# Side-chain replacements in a minibinder for sucrase ferredoxin

The target is sucrase ferredoxin from Actinomycetes.

Target sequence: MPRCAVTARERGDQLFATAAPGERWLLVEHPGPWPRRAFEASPELTRVAERAVASGFRAVLIRRPGRSPAREVRSYAVVDARPGREGISWGTFTAEAELLDVPLALDPSFSDEPVHLVCAHGRHDTCCAVEGRPVAAALADAYPGRTWECSHVGGDRFSANLVLLPHGLYYGRLDPGAALEVAAAYRAGRVVPSLLRGRSVFAPAVQAAQHYARLESGNDGVDAFGPLGIEALDASTTRVRLEGATVTVRMGWSEPAVLTCAAGGPEVARVFSRVQ

Starting binder: MKKEELKKLLDELVEEYELEKNGNSFVDYKDSALGFVSLEKEDADDDHFVNVLYQKGKVIVLTSGNGYTKTIESLEELREVFKDYYENYLKKKL

The two are predicted to dock like this:
């Protein structure tokens, strides 16, 4: 049976405007195993996730690519991806219960050096693990210490998925070469629009508007086209005001297809088109 | 209806249906707002969600998977759309 990522690629499913929401993140190192619901790996991790989510954070498990022996001292990170506040603060812990008391805010010595999260959560979706591990390995080789495998981040049908922090840039359909390209682009202050799912701090209609603004202008700056406002023109049409552009997008629905490996039958995906 | 009332209702529905909050959002703009609520009981996912666009007292609601969109003017209508989607689409889809 073909995997959902293979069939989605063959259908040409729309990649842009698909980044899952996430403005602030709590990353917790857990070498494994990762159950289908990542933070159910222990009662303490469940409480950690509940605290983080109650504070407006997205909680994600991370681990080093490749062989990941158990470590007594493990890493955590607090990430702020909000525009103008981007940063990552790292800390360590030995007992998971310590994470219930860590500050959910950037430390004054935070870093903006890029971090790569590659989805490799096999118990959630086999495509993520199969497609993600080679990507994580290539990035880890090229950028020592900057790459982590991560638990589910959405969009399994777009595997391999990569999140670049602190900006929250979601990329999909990556192979190892493409992953190196998008990581290098980010360090140069740019995105690769053809592989970009979106930036997680923006709503889908804004992500779509930014996609078209980039195509139409050739401006691939990572911070280009910040949103100023939106206006619904009708039930499916949204005018988005961006810094330097106004873009109207229309929301529609794809042809029915089996979108995930666990789906009970065909469904439609939200898609966007450009309104002239 | 008011943007604050809409946000409060979405939060209440998440609690009522015991949904995971991880990855939900509500973005408040000057004259409008966008809300996203995942109906998966796991980390947020793009497969099953309710999306709302608020403007000038009206809400455009859409539900994923079934291609549904409706313009509503009351919080009770939103509650009905949410209930119908959860009970008659998601539960029956499985």
């Amino acid at each position: 049976m073909p995997r959902c990522a293979v069939t989605a690629r063959e259908r040409g499913d729309q990649l842009f405007a698909t980044a899952a929401p996430g403005e602030r993140w709590l990353l917790v190192e857990h070498p494994g195993p990762w159950p289908r619901r990542a933070f159910e790996a222990s009662p303490e991790l469940t409480r950690v996730a509940e605290r983080a989510v109650a504070s407006g954070f997205r909680a994600v498990l991370i681990r080093r690519p490749g062989r990941s022996p158990a470590r007594e001292v493990r890493s955590y990170a607090v990430v702020d991806a909000r525009p103008g506040r981007e940063g990552i603060s790292w800390g360590t812990f030995t007992a998971e219960a310590e994470l219930l008391d860590v500050p959910l805010a950037l430390d004054p010595s935070f870093s903006d050096e890029p971090v790569h999260l590659v989805c490799a959560h096999g118990r959630h979706d086999t495509c993520c693990a199969v497609e993600g591990r080679p990507v994580a390995a290539a990035l880890a080789d090229a950028y020592p210490g900057r790459t982590w495998e991560c638990s589910h981040v959405g969009g399994d049908r777009f595997s391999a998925n990569l999140v670049l922090l602190p900006h929250g840039l979601y990329y999909g359909r990556l192979d190892p070469g493409a992953a190196l390209e998008v990581a290098a682009a980010y360090r140069a202050g740019r995105v690769v629009p053809s592989l970009l799912r979106g930036r997680s701090v923006f709503a889908p209609a804004v992500q779509a508007a930014q996609h078209y603004a980039r195509l139409e202008s050739g401006n691939d700056g990572v911070d280009a086209f910040g949103p100023l406002g939106i206006e619904a023109l009708d039930a499916s049409t949204t005018r988005v005001r961006l810094e330097g552009a106004t873009v109207t997008v229309r929301m529609g629905w794809s042809e029915p297809a089996v979108l995930t490996c666990a789906a009970g039958g065909p469904e439609v995906a939200r898609v966007f088109s450009r309104v002239q | 209806m008011k943007k604050e009332e809409l946000k409060k209702l979405l939060d209440e529905l998440v609690e009522e249906y015991e949904l995971e909050k991880n990855g939900n959002s509500f973005v408040d703009y000057k004259d409008s707002a966008l809300g996203f609520v995942s109906l998966e009981k796991e980390d947020a996912d793009d497969d099953h969600f309710v999306n709302v666009l608020y403007q000038k007292g009206k809400v455009i609601v859409l539900t994923s998977g079934n291609g549904y969109t409706k313009t509503i003017e009351s919080l009770e209508e939103l509650r009905e759309v949410f209930k119908d989607y959860y009970e008659n689409y998601l539960k029956k889809k499985l």

Every structure and outcome here is computational: a prediction, not an assay, decides each verdict.

## V27→P

Would you expect V27→P to loosen this binder's hold on the target?

Prediction: No, it tightens it. Neither residue at this loop position touches the target steadily, but the binder shifts, and its F36 moves from target P21 to A203. Proline may act indirectly, by restricting the loop's shape. This mutant becomes the working design.

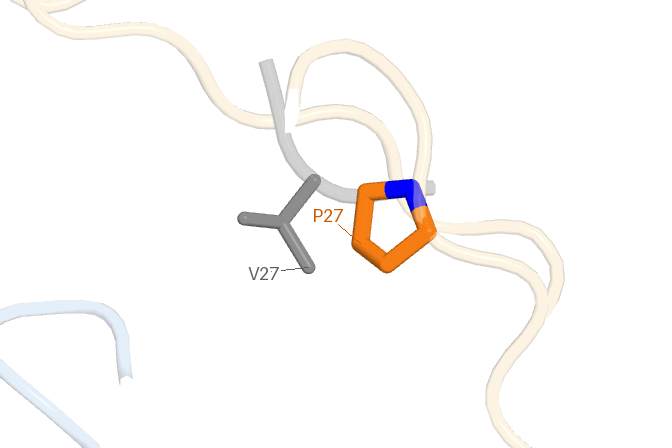
V27→P, old side chain gray and new orange, with no target residue (blue in the close-ups) near enough to draw. Each close-up shows one of several predicted models, with close polar atoms joined by dashes; some don't hold up in repeat predictions, and the text doesn't count them.

## L62→Q

If we introduce L62→Q, should we expect the binder to improve?

Prediction: No, expect a decline. Leucine, on strand 4, rests against target W253. Glutamine meets target M251 instead, and binder N51 loses its hydrogen bond to target R270. The tryptophan probably prefers a nonpolar neighbor.

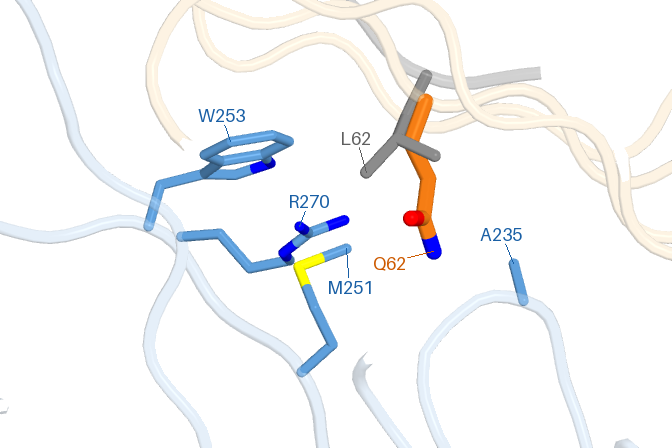
L62→Q beside target M251, W253 and R270.

## D46→E, G67→K and Y68→M

Is it true that D46→E, G67→K and Y68→M would leave binding unaffected?

Prediction: No, binding would drop sharply. In the working design, loop residues D46 and G67 hydrogen-bond to target G155 and W253 respectively, while binder Y68 grazes that tryptophan. The mutant cannot be placed reliably, so its contacts offer no explanation.

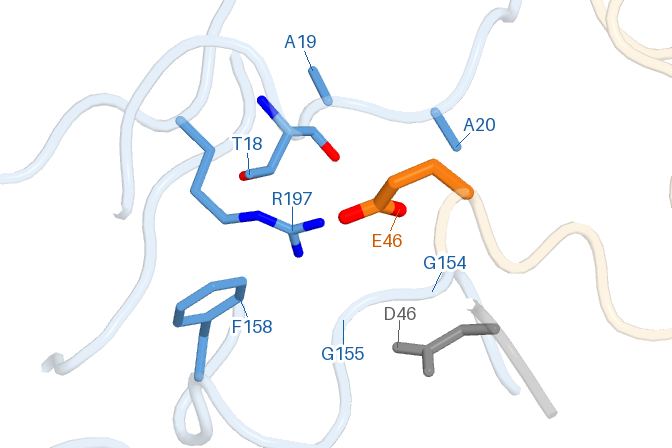
D46→E, laid onto the earlier pose, near target G154, G155 and R197.

## E18→Q, E20→F and D31→L

So if I introduce E18→Q, E20→F and D31→L, does binding go down?

Prediction: Yes, it drops. The two glutamates' faint contacts with target R37 and V53 disappear. The new loop leucine reaches target I230, but the pose shifts and binder F36 leaves target A203 and P204, perhaps a poor trade.

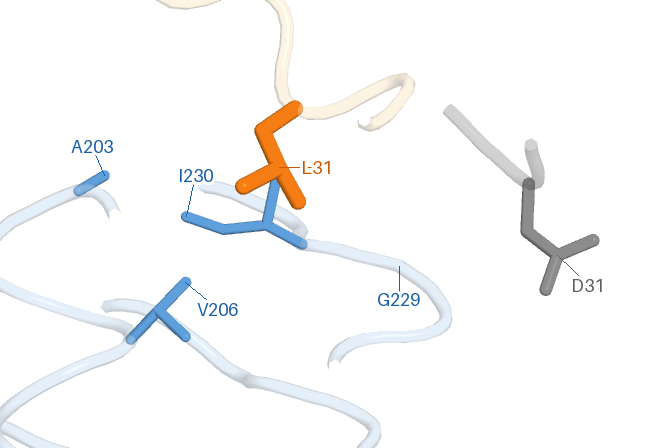
D31→L near target A203 and I230, with the old binder laid onto the new pose.

## E20→K, D46→K and Q55→N

Would E20→K, D46→K and Q55→N together be considered an affinity-maturing change?

Prediction: Yes, they mature affinity. Binder K20 settles against target V53, K46 lies along target R58 and V153, and N55, on strand 3, preserves the hydrogen bonds to the target backbone at I230 and A232. Binder E40 also gains a salt bridge to target R58. We cannot apportion credit from this mutant alone, and all three replacements enter the working design.

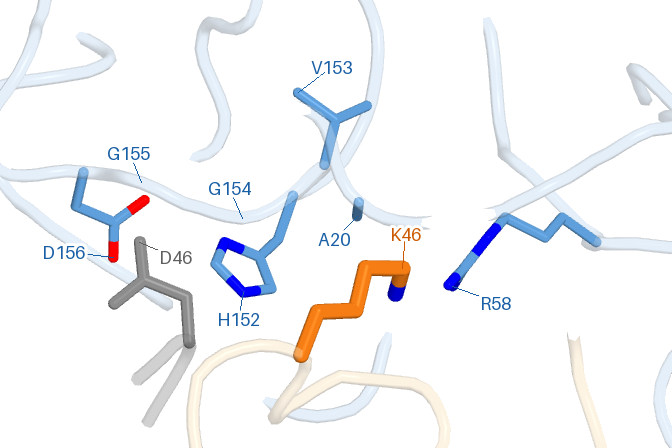
D46→K among target R58, H152, V153 and D156.

## L62→Q in the new background

Would you expect L62→Q to loosen the hold now?

Prediction: Yes, it loosens. Leucine touches both M251 and W253 of the target. Glutamine keeps the methionine and hydrogen-bonds to target R270, which apparently does not repay losing the tryptophan.

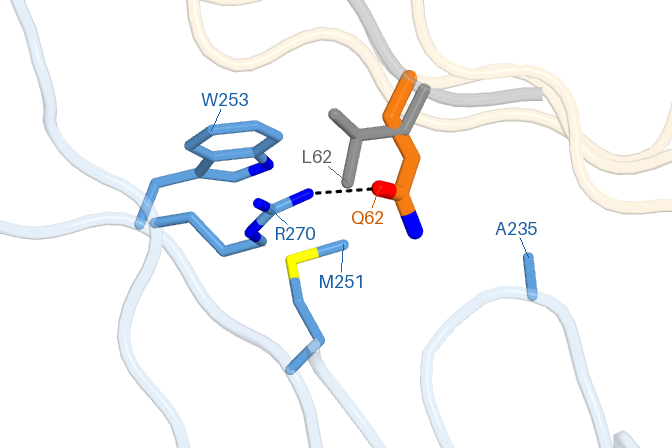
L62→Q with target A235, M251, W253 and R270.

## S25→M, F49→E and K58→Y

If we introduce S25→M, F49→E and K58→Y, should we expect improvement?

Prediction: No, expect a steep decline. Binder M25 finds no steady partner, E49 swaps packing against target R270 for a salt bridge, and Y58 loses lysine's hydrogen bond to the backbone of target A232. Binder E40 also loses its bridge to target R58. Any of these could contribute.

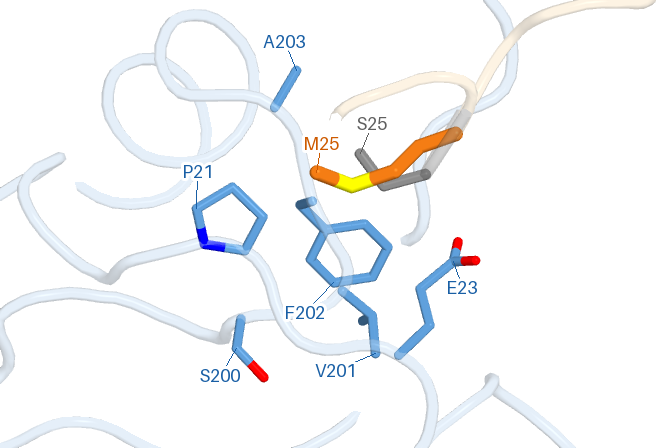
S25→M near target P21, E23 and F202.

## I60→K, G65→H and G67→T

Is it true that I60→K, G65→H and G67→T would leave binding unaffected?

Prediction: No, binding would fall a long way, with no dependable pose. Binder I60 normally sits against target A235, while the two loop glycines make backbone hydrogen bonds to target V268 and W253. Added charge or bulk may disrupt this close approach.

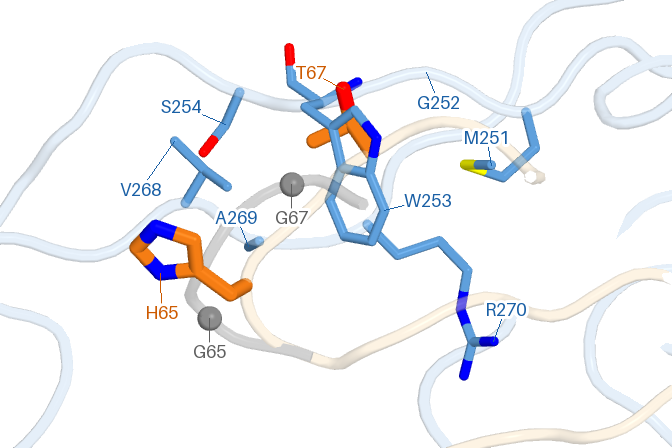
G67→T and G65→H, laid onto the earlier pose, near target W253 and V268.

## P27→Y, N55→Q and Y68→M

So if I introduce P27→Y, N55→Q and Y68→M, does binding go down?

Prediction: Yes, it drops heavily. Binder Y27 reaches target F202 and A203, and in the shifted pose binder F36 loses target A203 and P204. Glutamine lacks asparagine's hydrogen bond to target I230, while methionine, like the tyrosine it replaces, only brushes target W253.

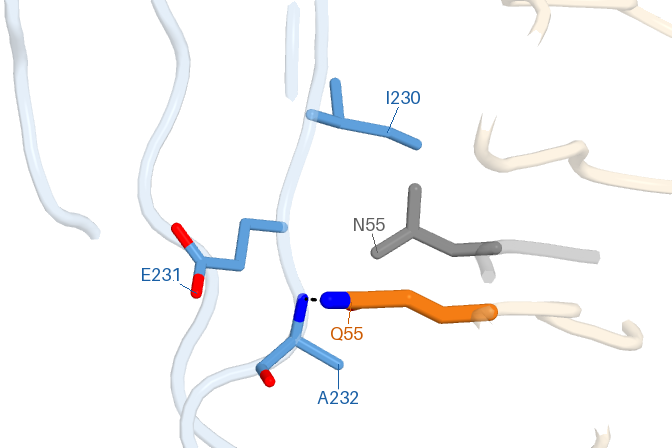
N55→Q beside target I230, E231 and A232.

## K20→E

Would K20→E be considered an affinity-maturing change?

Prediction: Yes, it matures affinity. Both side chains reach from strand 1 to target V53, and binder N22 gains a contact with target P21. Glutamate may better suit the nearby positive charge of target R58, although no salt bridge between them appears. The working design takes E20 back.

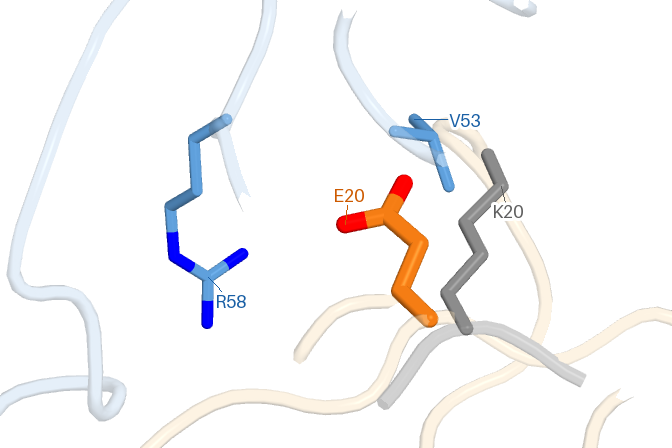
K20→E with target V53 and R58.

## K46→D

Would you expect K46→D to loosen the binder's hold?

Prediction: Yes, it loosens greatly. Aspartate keeps target H152 and G154 but loses R58 and V153. Binder E40 loses its salt bridge, and binder D47 its hydrogen bond to target G155. Lysine's long chain probably organizes this loop well enough to outweigh sitting near a like charge.

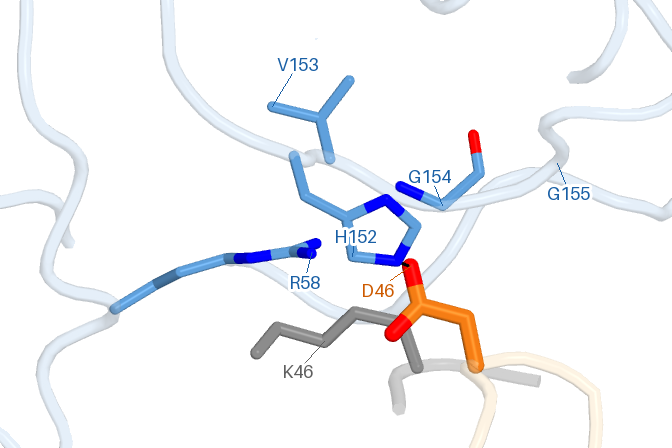
K46→D among target R58, H152, V153 and G154.

## I60→V, L62→Y and T63→V

If we introduce I60→V, L62→Y and T63→V, should the binder improve?

Prediction: No, expect a large decline. These strand 4 positions normally face target A235, M251 and W253, and the mutant has no trustworthy pose. Tyrosine might crowd the patch, but its effect is not isolated.

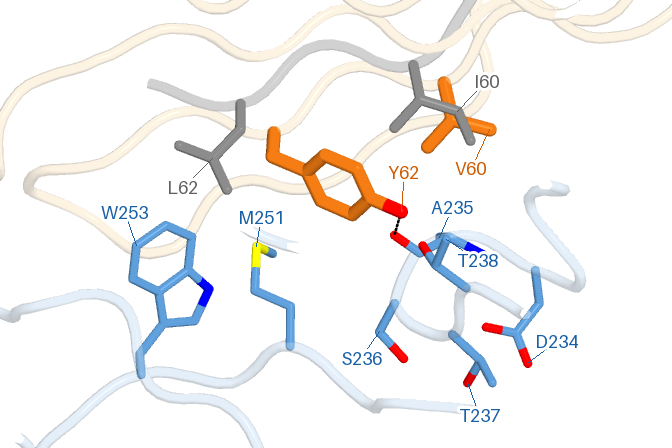
L62→Y and I60→V near target A235, M251 and W253.

## F36→Q, Y68→M and T69→V

Is it true that F36→Q, Y68→M and T69→V would leave binding unaffected?

Prediction: No, binding would drop steeply. From strand 2, phenylalanine spans target P21, A203 and P204, whereas glutamine retains only A203. Binder M68 still skims target W253, and V69 trades target M251 for A235 and W253. Binder N55 also loses both hydrogen bonds to the target backbone, so the missing ring is only one plausible cause.

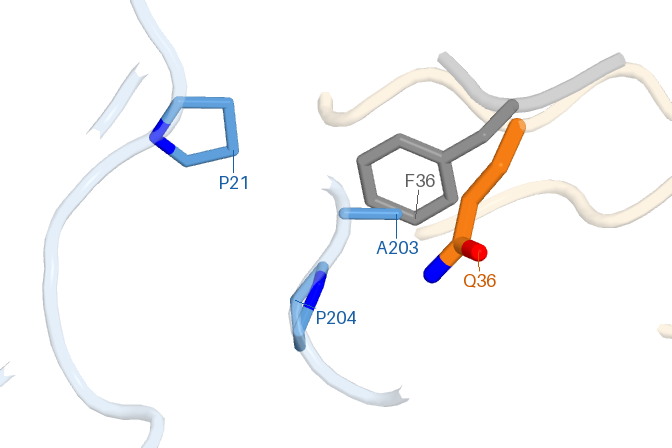
F36→Q beside target P21, A203 and P204.

## P27→Y

So if I introduce P27→Y alone, does binding go down?

Prediction: Yes, by a wide margin. Proline has no steady partner, while tyrosine touches target V201, F202 and A203. But the pose shifts, and binder F36 again leaves target A203 and P204. The new contacts seem to displace more valuable ones.

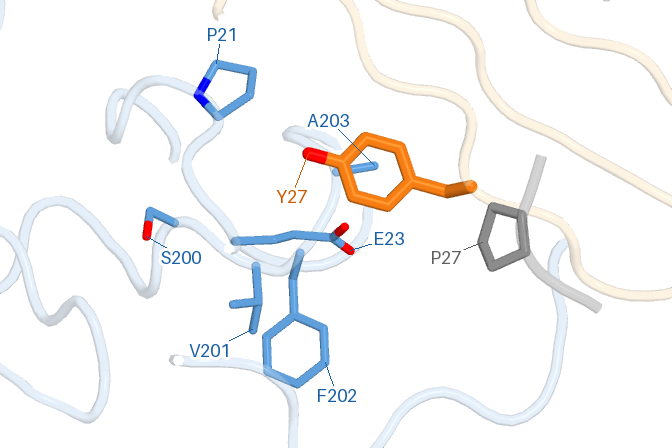
P27→Y near target V201, F202 and A203, with the old binder laid onto the new pose.

## L62→E

Would L62→E count as an affinity-maturing change?

Prediction: No, it erodes affinity severely. Glutamate forms a salt bridge with target R270 but abandons M251 and W253, and binder N51 loses its hydrogen bond to that arginine. As with glutamine, polar pairing appears a poor substitute for leucine's fit.

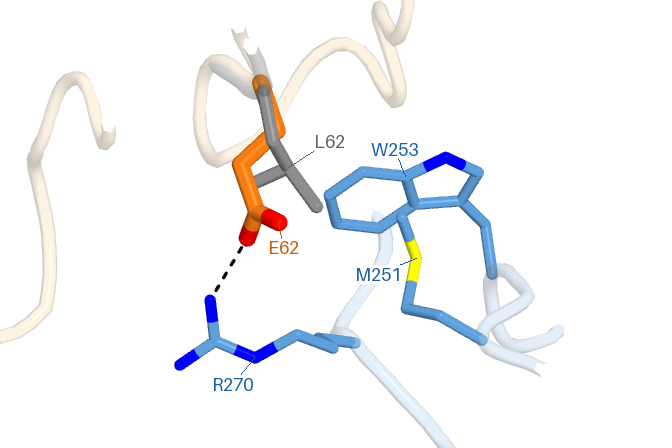
L62→E with target M251, W253 and R270.

## G67→N

Would you expect G67→N to loosen the hold?

Prediction: Yes, it loosens drastically, leaving no reliable pose. Glycine hydrogen-bonds to target W253 through its backbone, and may allow a turn or tight fit that larger residues cannot. That would also fit the mutants carrying lysine or threonine here.

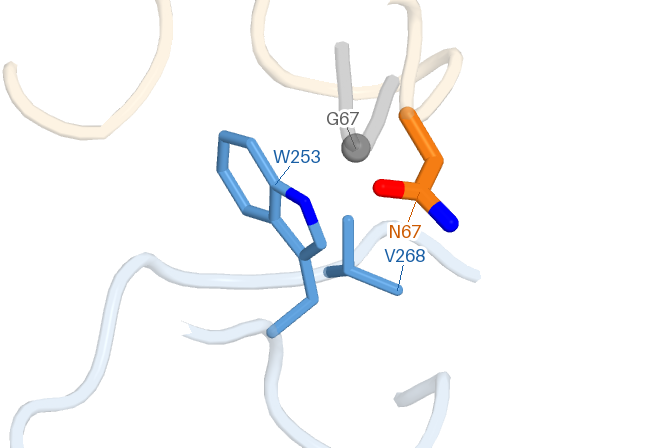
G67→N near target W253 and V268.

## What the predictions favor

The best design carries V27→P, D46→K and Q55→N. It has a confidently modelled interface and is predicted to bind far better than the start.

Final binder: MKKEELKKLLDELVEEYELEKNGNSFPDYKDSALGFVSLEKEDADKDHFVNVLYNKGKVIVLTSGNGYTKTIESLEELREVFKDYYENYLKKKL

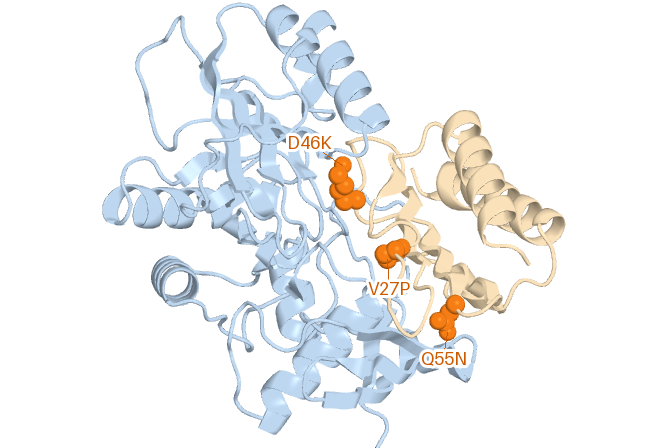
The final complex, target pale blue and binder pale orange, with side chains that differ from the start as orange spheres.

The predictions favor nonpolar contacts at two patches: binder L62 against target M251 and W253, and, on less direct evidence, binder F36 against target P21, A203 and P204. In the binder's loops they favor proline at 27, glycine at 67 and lysine over aspartate at 46. On strand 1, glutamate outranks lysine at 20.

Polar contacts complete the modelled interface, including binder E40 with target R58, N51 with target R270, and N55 and K58 with the target backbone around A232, though none of these binder positions is tested alone.

The replacements to avoid, by these predictions, are polar or acidic residues at binder position 62, anything bulky at 67, and tyrosine at 27. Judge each new contact by what it displaces as well as by what it adds.